Biochemist: We start with a nanobody against a RES superfamily protein from Solitalea.

Target: MNIYRISRNPVINNASVEGRWNLGGSYVKYASESRALACMENLVHMGGILPSADYYLLTIELPANYSCLVLKEDQLPKNWRTNLYYTRRLGDDWYEANESLILQVPSCVMSDEYNFLIHAKHEQFQQVRFKTTPFAFDFRVF

Nanobody: EVQLVESGGGLVQAGGSLRLSCVASGITLGNYFLAWYRQPPGNERDWVATIYRGSTFYADSVKGRFTVSRDNAKNTLYLQMNSLEPEDTATYYCWDFRHNIWGQGTLVTVSS

A model of the two together, with the target as the first chain:
Amino acid sequence: MNIYRISRNPVINNASVEGRWNLGGSYVKYASESRALACMENLVHMGGILPSADYYLLTIELPANYSCLVLKEDQLPKNWRTNLYYTRRLGDDWYEANESLILQVPSCVMSDEYNFLIHAKHEQFQQVRFKTTPFAFDFRVF
Amino acid sequence: EVQLVESGGGLVQAGGSLRLSCVASGITLGNYFLAWYRQPPGNERDWVATIYRGSTFYADSVKGRFTVSRDNAKNTLYLQMNSLEPEDTATYYCWDFRHNIWGQGTLVTVSS
Repeated sequence: MNIYRISRNPVINNASVEGRWNLGGSYVKYASESRALACMENLVHMGGILPSADYYLLTIELPANYSCLVLKEDQLPKNWRTNLYYTRRLGDDWYEANESLILQVPSCVMSDEYNFLIHAKHEQFQQVRFKTTPFAFDFRVF
Repeated sequence: EVQLVESGGGLVQAGGSLRLSCVASGITLGNYFLAWYRQPPGNERDWVATIYRGSTFYADSVKGRFTVSRDNAKNTLYLQMNSLEPEDTATYYCWDFRHNIWGQGTLVTVSS
């Protein structure tokens, strides 16, 4: 199964800054179920400004038997999109447990689509493969 | 076998109180992310309260009236419900996020 990350830094095994579902310093990276979603997840943070920096598409191949904890939107408070204190602690519980490679979460950007948190300290991380290719945003989306 | 079993539901008049219990077997609850949800008759399931380590979280509709707590020695999650209103009528479920396990529910009916 493939999941996708668009970023300026093509490294997935280092510590991360605080995100929607993680505390700062966690070894967690975000990917999306599709290239289109990965693109949208970047665009919402760009303020309508075409970036001058180089970006990369990481095509991430998960092992066939990857462990996954799935979080569905109906399992969250109705205000989860703005309640970052809550979503960070939910993600911290998954991270500290270290019982699955993946936490699958609802996208805040696109209803009924999913993002994936990858646990770089999980034993199955050694089976994750990825390819890095240059990525250019279409200028018309800015 | 891993189970969560809720109890303590029943019929209560508005303004009354109930304490719900969720007892786990086959797992140790610990200081993990645990939550209470409720499903009013004919409606979708709503989040009520969460406990994670030393932190508690509440839906706006229950803040100041409900208290979530746990007793790790008894492997039990609690929901103390005070100043109950007819709108609190629902089946209440406990949820263990790590194991993605739900209890079977306990019915709370608040009469006016």

How does it sit?

Structural biologist: Its CDRs cover the target's helical stretch from Tyr85 to Ala97, while framework residues meet the target loop around Gln75 and Lys78. Numbering is sequential along each chain. All structures and binding effects here are computed, not measured. Each step mutates the parent, the best design so far.

Biochemist: Ser55 grazes target Tyr85, and Arg98 touches target Ala97 and forms a salt bridge with Asp93. Does S55L/R98Y weaken or strengthen binding?

Structural biologist: It weakens predicted binding greatly. Leu55 adds little, and Tyr98 trades the salt bridge for a hydrogen bond to target Glu99. The lost charge may matter, though neither mutation is isolated.

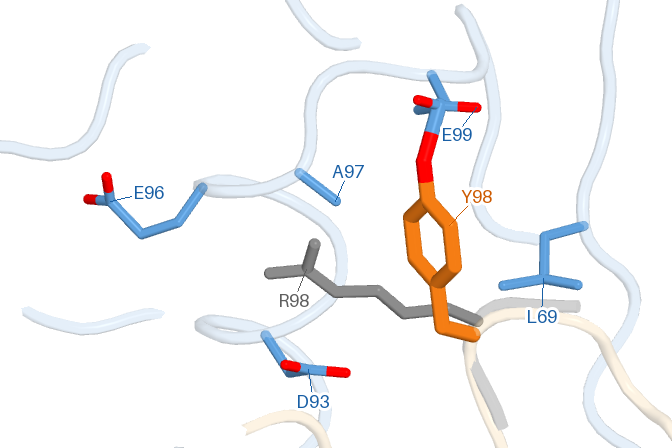
R98Y near target Asp93, Ala97 and Glu99, with the old side chain gray, the new one orange and target residues blue. Each close-up shows one of several predicted models, with close polar atoms joined by dashes; the description keeps to bonds found in a majority of the models.

Biochemist: Tyr52 lies against target Arg89 and hydrogen-bonds to Asp92 and the Asp93 backbone. Would Y52G make the binder better?

Structural biologist: Probably not; it looks unchanged. Gly52 hardly reaches the target, but the binder's Arg53 now meets target Asp93 and Arg98 pairs with target Glu99, perhaps compensating.

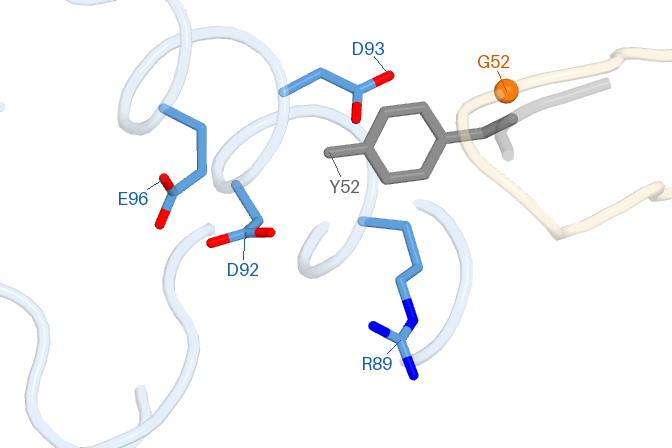
Y52G near target Arg89, Asp92 and Asp93.

Biochemist: Phe33, in CDR1, nestles among target Tyr86, Arg89, Leu90 and Asp93. What's F33Y likely to do to binding?

Structural biologist: Likely diminish it sharply, with no reliable pose emerging. The added hydroxyl may be hard to bury there.

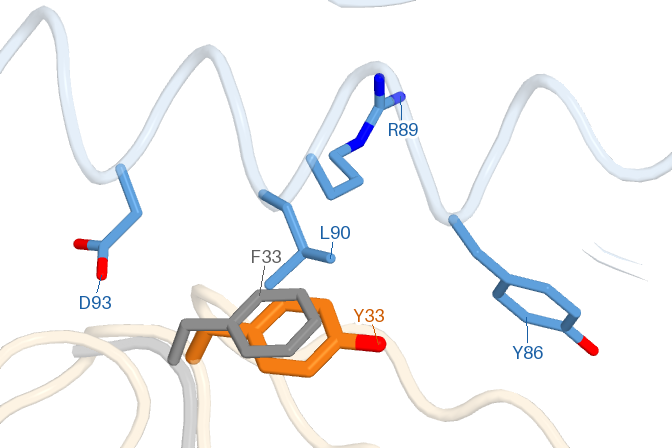
F33Y among target Tyr86, Arg89, Leu90 and Asp93.

Biochemist: Arg53, in CDR2, only brushes target Asp92 and Glu96. What happens to affinity when F33L/R53K changes both it and that phenylalanine?

Structural biologist: Predicted affinity rises, making this the parent. Leu33 keeps only target Leu90 and Asp93, but Lys53 forms salt bridges with Asp92 and Glu96. Lysine may fit that acidic patch better than arginine.

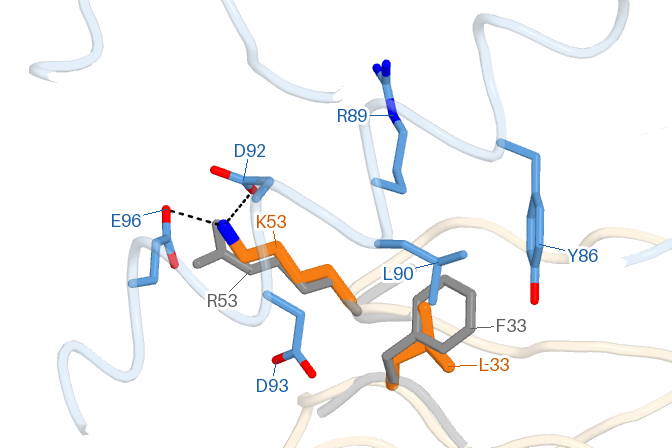
F33L/R53K near target Leu90, Asp92, Asp93 and Glu96.

Biochemist: Tyr52 and Arg98 still engage target Asp93, and Ser55 skims target Tyr85. Y52N/S55K/R98F: good idea or bad idea for binding?

Structural biologist: Bad idea; predicted binding drops steeply. No dependable pose shows why, though phenylalanine cannot replace Arg98's charge.

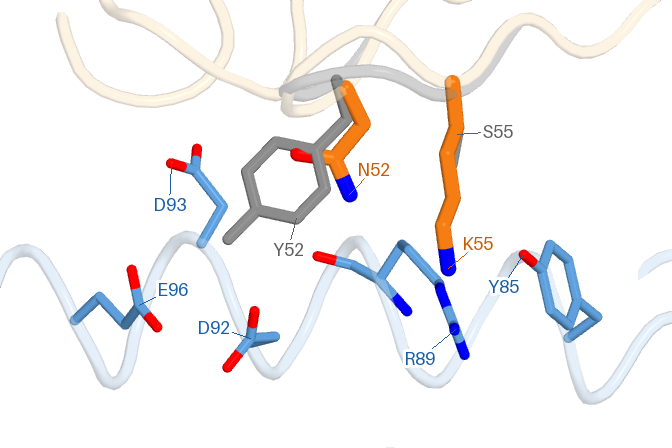
Y52N/S55K laid onto the parent's pose, near target Tyr85, Arg89 and Asp93.

Biochemist: Leu33 rests on target Leu90 and Asp93. Could L33A cost the binder some grip?

Structural biologist: No, the modelled grip stays about as before. Ala33 makes a backbone hydrogen bond to target Asp93, and leucine's side chain apparently contributes little. The parent keeps Leu33.

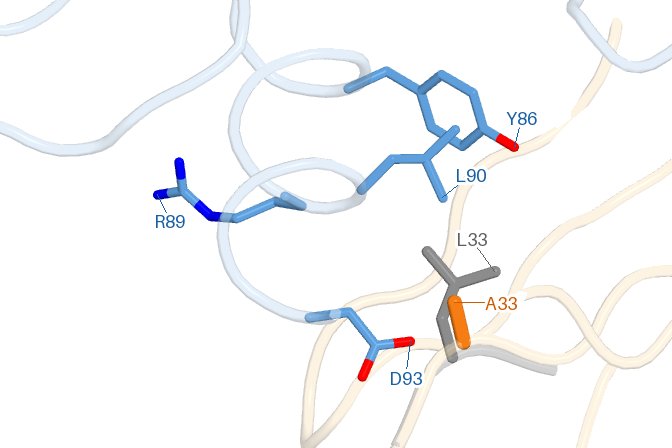
L33A near target Leu90 and Asp93.

Biochemist: Thr50 hydrogen-bonds to target Tyr86, Tyr52 to target Asp92, and Asn100 to target Gln75. Does T50D/Y52L/N100D weaken or strengthen binding?

Structural biologist: It weakens it badly in the prediction, leaving no convincing pose. New carboxylates may be unwelcome on this largely acidic face.

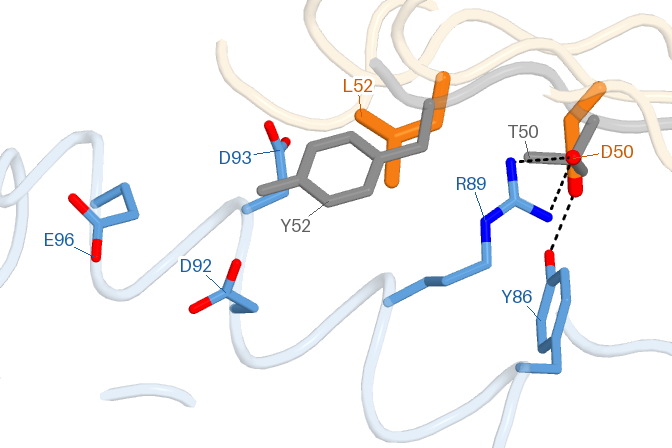
T50D/Y52L near target Tyr86, Arg89 and Asp92.

Biochemist: Phe57 leans on target Tyr85, Tyr86 and Arg89, and Trp95 on target Leu71 and Gln75. Would changing them along with Tyr52, in Y52H/F57W/W95E, make the binder better?

Structural biologist: Probably not; it looks far worse, and the pose is uncertain. Putting a charge beside target Leu71 is one plausible cause.

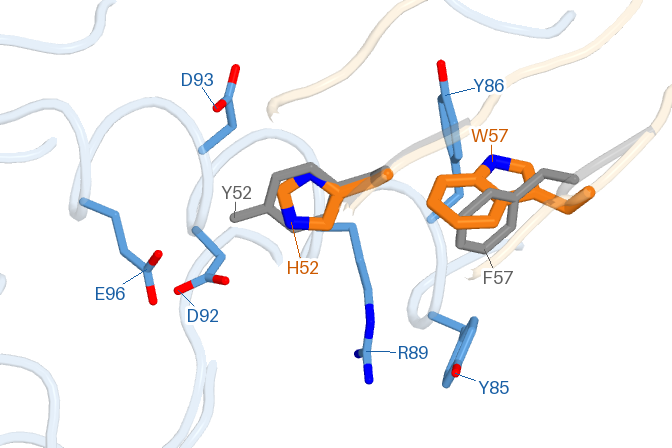
Y52H/F57W laid onto the parent's pose, near target Tyr85, Tyr86 and Arg89.

Biochemist: Tyr52 and Phe57 both contact target Arg89. What's Y52N/F57L likely to do?

Structural biologist: Likely diminish binding considerably. Asn52 only grazes the target, and Leu57 keeps target Tyr85 and Tyr86 but loses Arg89. Since Gly52 is tolerated, I suspect Phe57's ring matters, or that Arg89 needs a ring beside it.

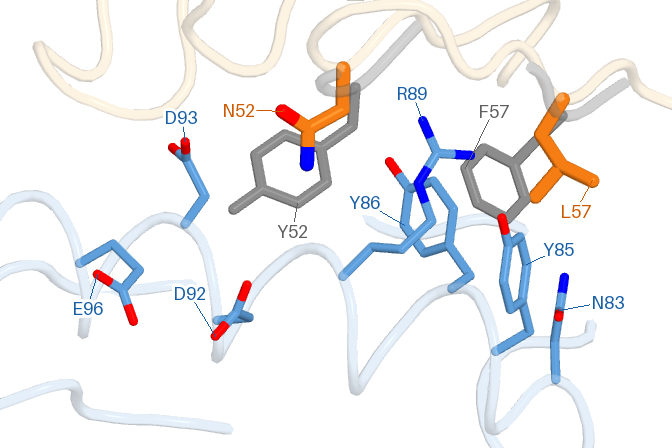
Y52N/F57L near target Tyr85, Tyr86 and Arg89.

Biochemist: Leu33 reaches just target Leu90 and Asp93. What happens to affinity when L33F restores the ring?

Structural biologist: Computed affinity rises, and this becomes the parent. Phe33 regains target Tyr86 and Arg89, probably filling the site better. Only R53K now separates us from the start, so that mutation earns credit for the earlier gain.

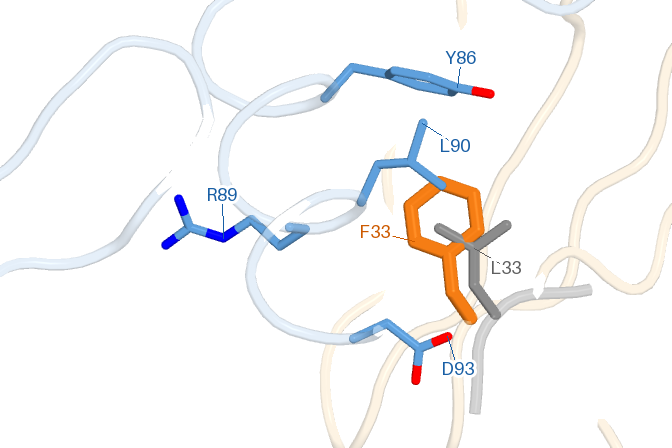
L33F among target Tyr86, Arg89, Leu90 and Asp93.

Biochemist: Phe97, in CDR3, sits against target Leu69, Leu71, Leu90 and Trp94, while Tyr52 and Asn100 keep their hydrogen bonds. Y52R/F97V/N100K: good idea or bad?

Structural biologist: Bad idea; predicted binding plunges, with no trustworthy pose. Valine may underfill that hydrophobic patch, and Arg52 may repel target Arg89, but I can't separate the causes.

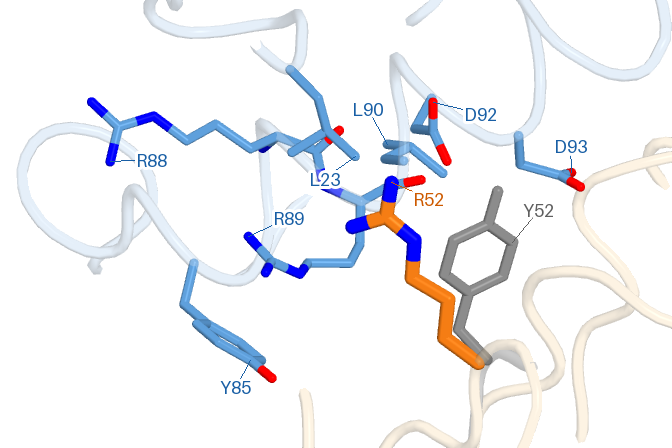
Y52R laid onto the parent's pose, near target Arg89, Asp92 and Asp93.

Biochemist: His99 has no lasting contact with the target. Could H99K cost the binder some grip?

Structural biologist: No, the predicted grip holds. Lys99 forms a salt bridge with target Glu99, perhaps too exposed to water to add much. The parent keeps His99.

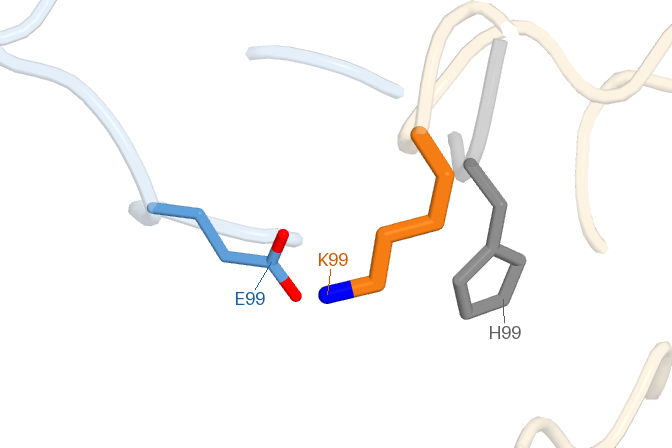
H99K beside target Glu99.

Biochemist: Tyr52 and Arg98 hold target Asp93, and Trp95 covers target Leu71, Gln75 and Leu90. Does Y52H/W95Y/R98K weaken or strengthen binding?

Structural biologist: It weakens modelled binding greatly, and the pose shifts. His52 hydrogen-bonds to target Asp93, but Tyr95 loses the leucines and Lys98 turns to target Glu99. Keeping aromaticity and charge apparently isn't enough.

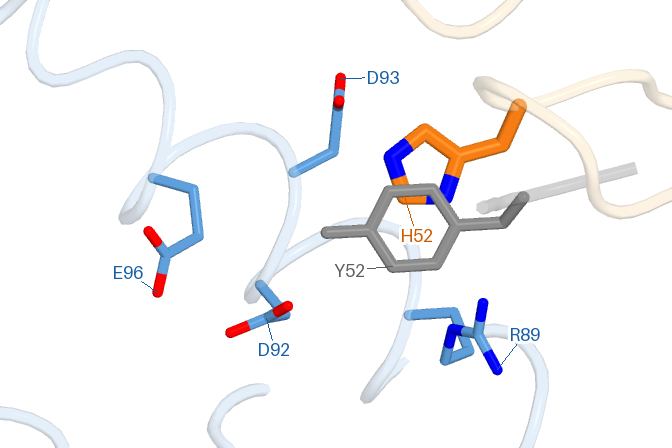
Y52H near target Arg89, Asp92 and Asp93.

Biochemist: Thr50 now only skims target Tyr86, while Tyr52 and Arg98 still meet target Asp93. Would T50I/Y52M/R98G make the binder better?

Structural biologist: Probably not; it looks much worse and finds no clear pose. Losing Arg98 is again a suspect, though never its own test.

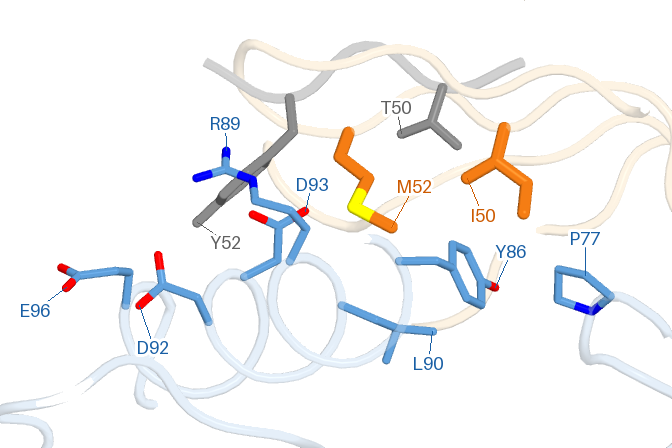
T50I/Y52M near target Tyr86, Arg89 and Asp93.

Biochemist: Phe33 and Phe97 both touch target Leu90. What's F33L/F97L likely to do?

Structural biologist: Likely diminish binding. Leu33 gives up target Tyr86 and Arg89, and Leu97 swaps target Trp94 for Asp93. We've seen the predictions prefer Phe33 to leucine, so that mutation could explain it.

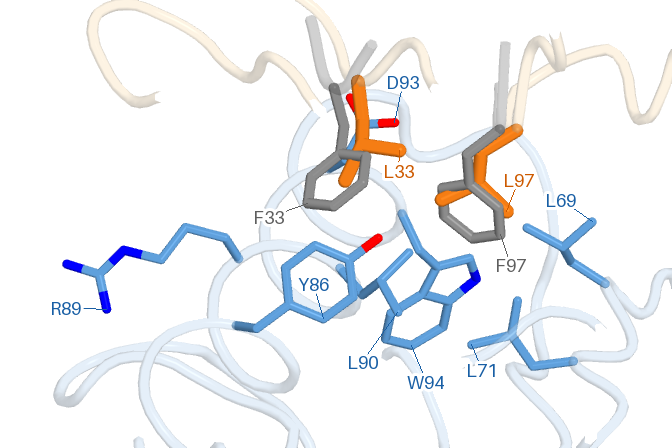
F33L/F97L near target Tyr86, Leu90, Asp93 and Trp94.

Biochemist: Tyr32 brushes target Asp93, Phe97 fills the leucine-rich patch, and His99 is free. What happens to affinity with Y32R/F97L/H99K?

Structural biologist: Predicted affinity rises, giving a new parent. Arg32 scarcely reaches target Asp93, Leu97 contacts target Leu69, Leu90 and Asp93, and Lys99 pairs with target Glu99. Extra positive charge may suit this surface, but H99K alone is neutral, and the contacts don't settle the credit.

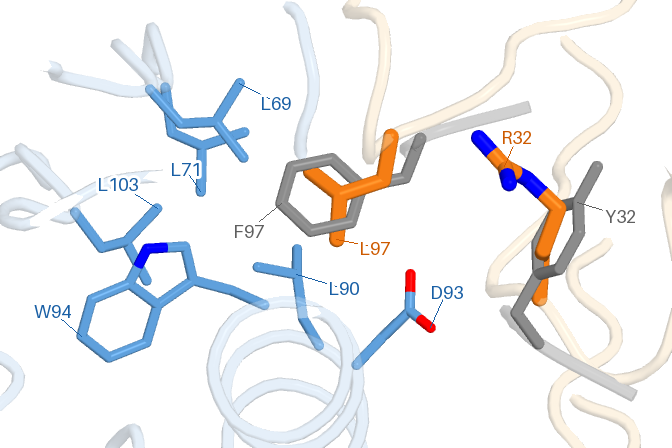
Y32R/F97L near target Leu69, Leu90 and Asp93.

Biochemist: Here Thr50 hydrogen-bonds to target Tyr86 again. T50I: good idea or bad?

Structural biologist: Neither, really; predicted binding holds steady. Ile50 rests against target Tyr85 and Tyr86, and the binder's Tyr37 takes over the hydrogen bond, which may even things out. Thr50 stays.

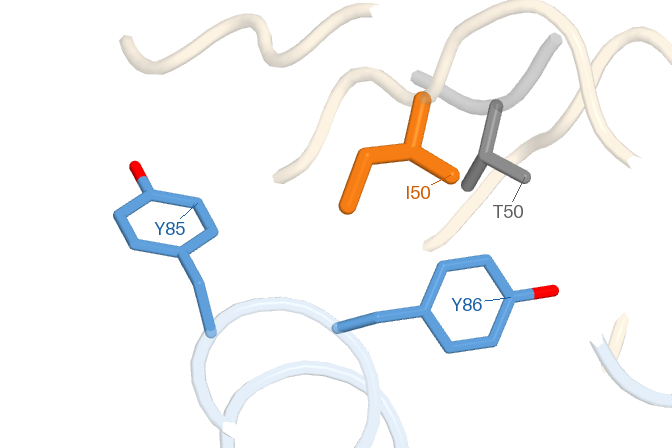
T50I beside target Tyr85 and Tyr86.

Biochemist: Lys53 pairs with target Asp92 and Glu96. Could K53I cost the binder some grip?

Structural biologist: No, the computed grip stays about the same, although Ile53 makes no stable contact. Those salt bridges look dispensable here, so R53K may owe something to removing arginine. The parent keeps Lys53.

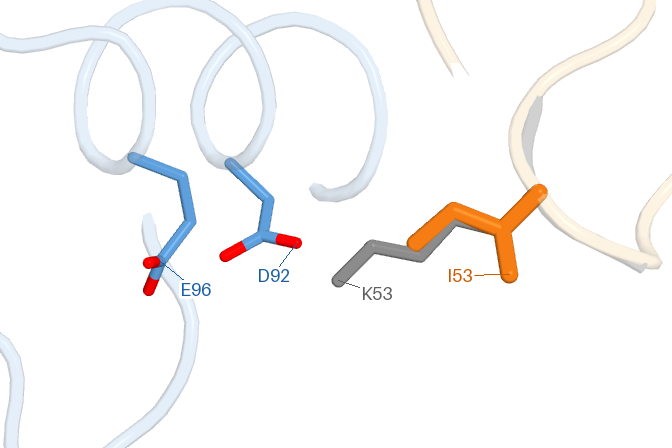
K53I near target Asp92 and Glu96.

Biochemist: Which design comes out best?

Structural biologist: The one carrying Y32R/R53K/F97L/H99K, predicted to bind far better than the start, with a confidently modelled interface.

Final design: EVQLVESGGGLVQAGGSLRLSCVASGITLGNRFLAWYRQPPGNERDWVATIYKGSTFYADSVKGRFTVSRDNAKNTLYLQMNSLEPEDTATYYCWDLRKNIWGQGTLVTVSS

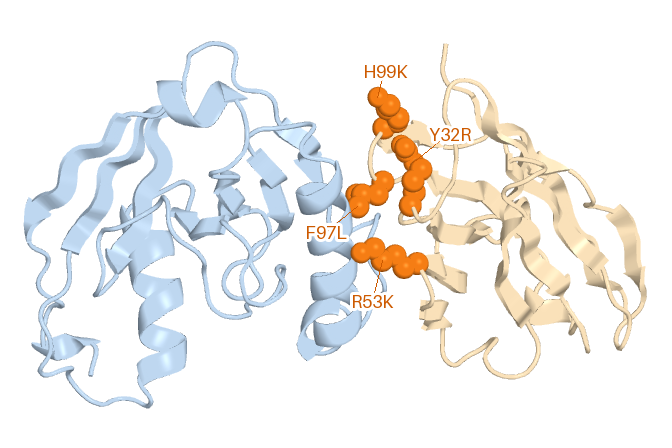
The final complex, with the target pale blue, the binder pale orange and side chains that differ from the start as orange spheres.

Biochemist: So what does this target want from a binder?

Structural biologist: The predictions favor a hydrophobic center with positive charge around it. The clearest preference is Phe33 against target Tyr86, Arg89 and Leu90; leucine is poorer and tyrosine far poorer. They also favor keeping Phe57 by target Tyr85 and Arg89, Trp95 by target Leu71, and Arg98 on target Asp93, although that evidence comes from combined mutations.

Position 97 accepts phenylalanine or leucine against the target's leucines. Lysine beats arginine at 53, and the best design adds Arg32 and Lys99, yet a visible salt bridge doesn't guarantee a predicted gain. Position 50 tolerates isoleucine and 52 tolerates glycine, but every combination that alters Tyr52 fares badly. The predictions argue against those combinations, a hydroxyl on Phe33's ring and, more tentatively, new acidic side chains at the interface.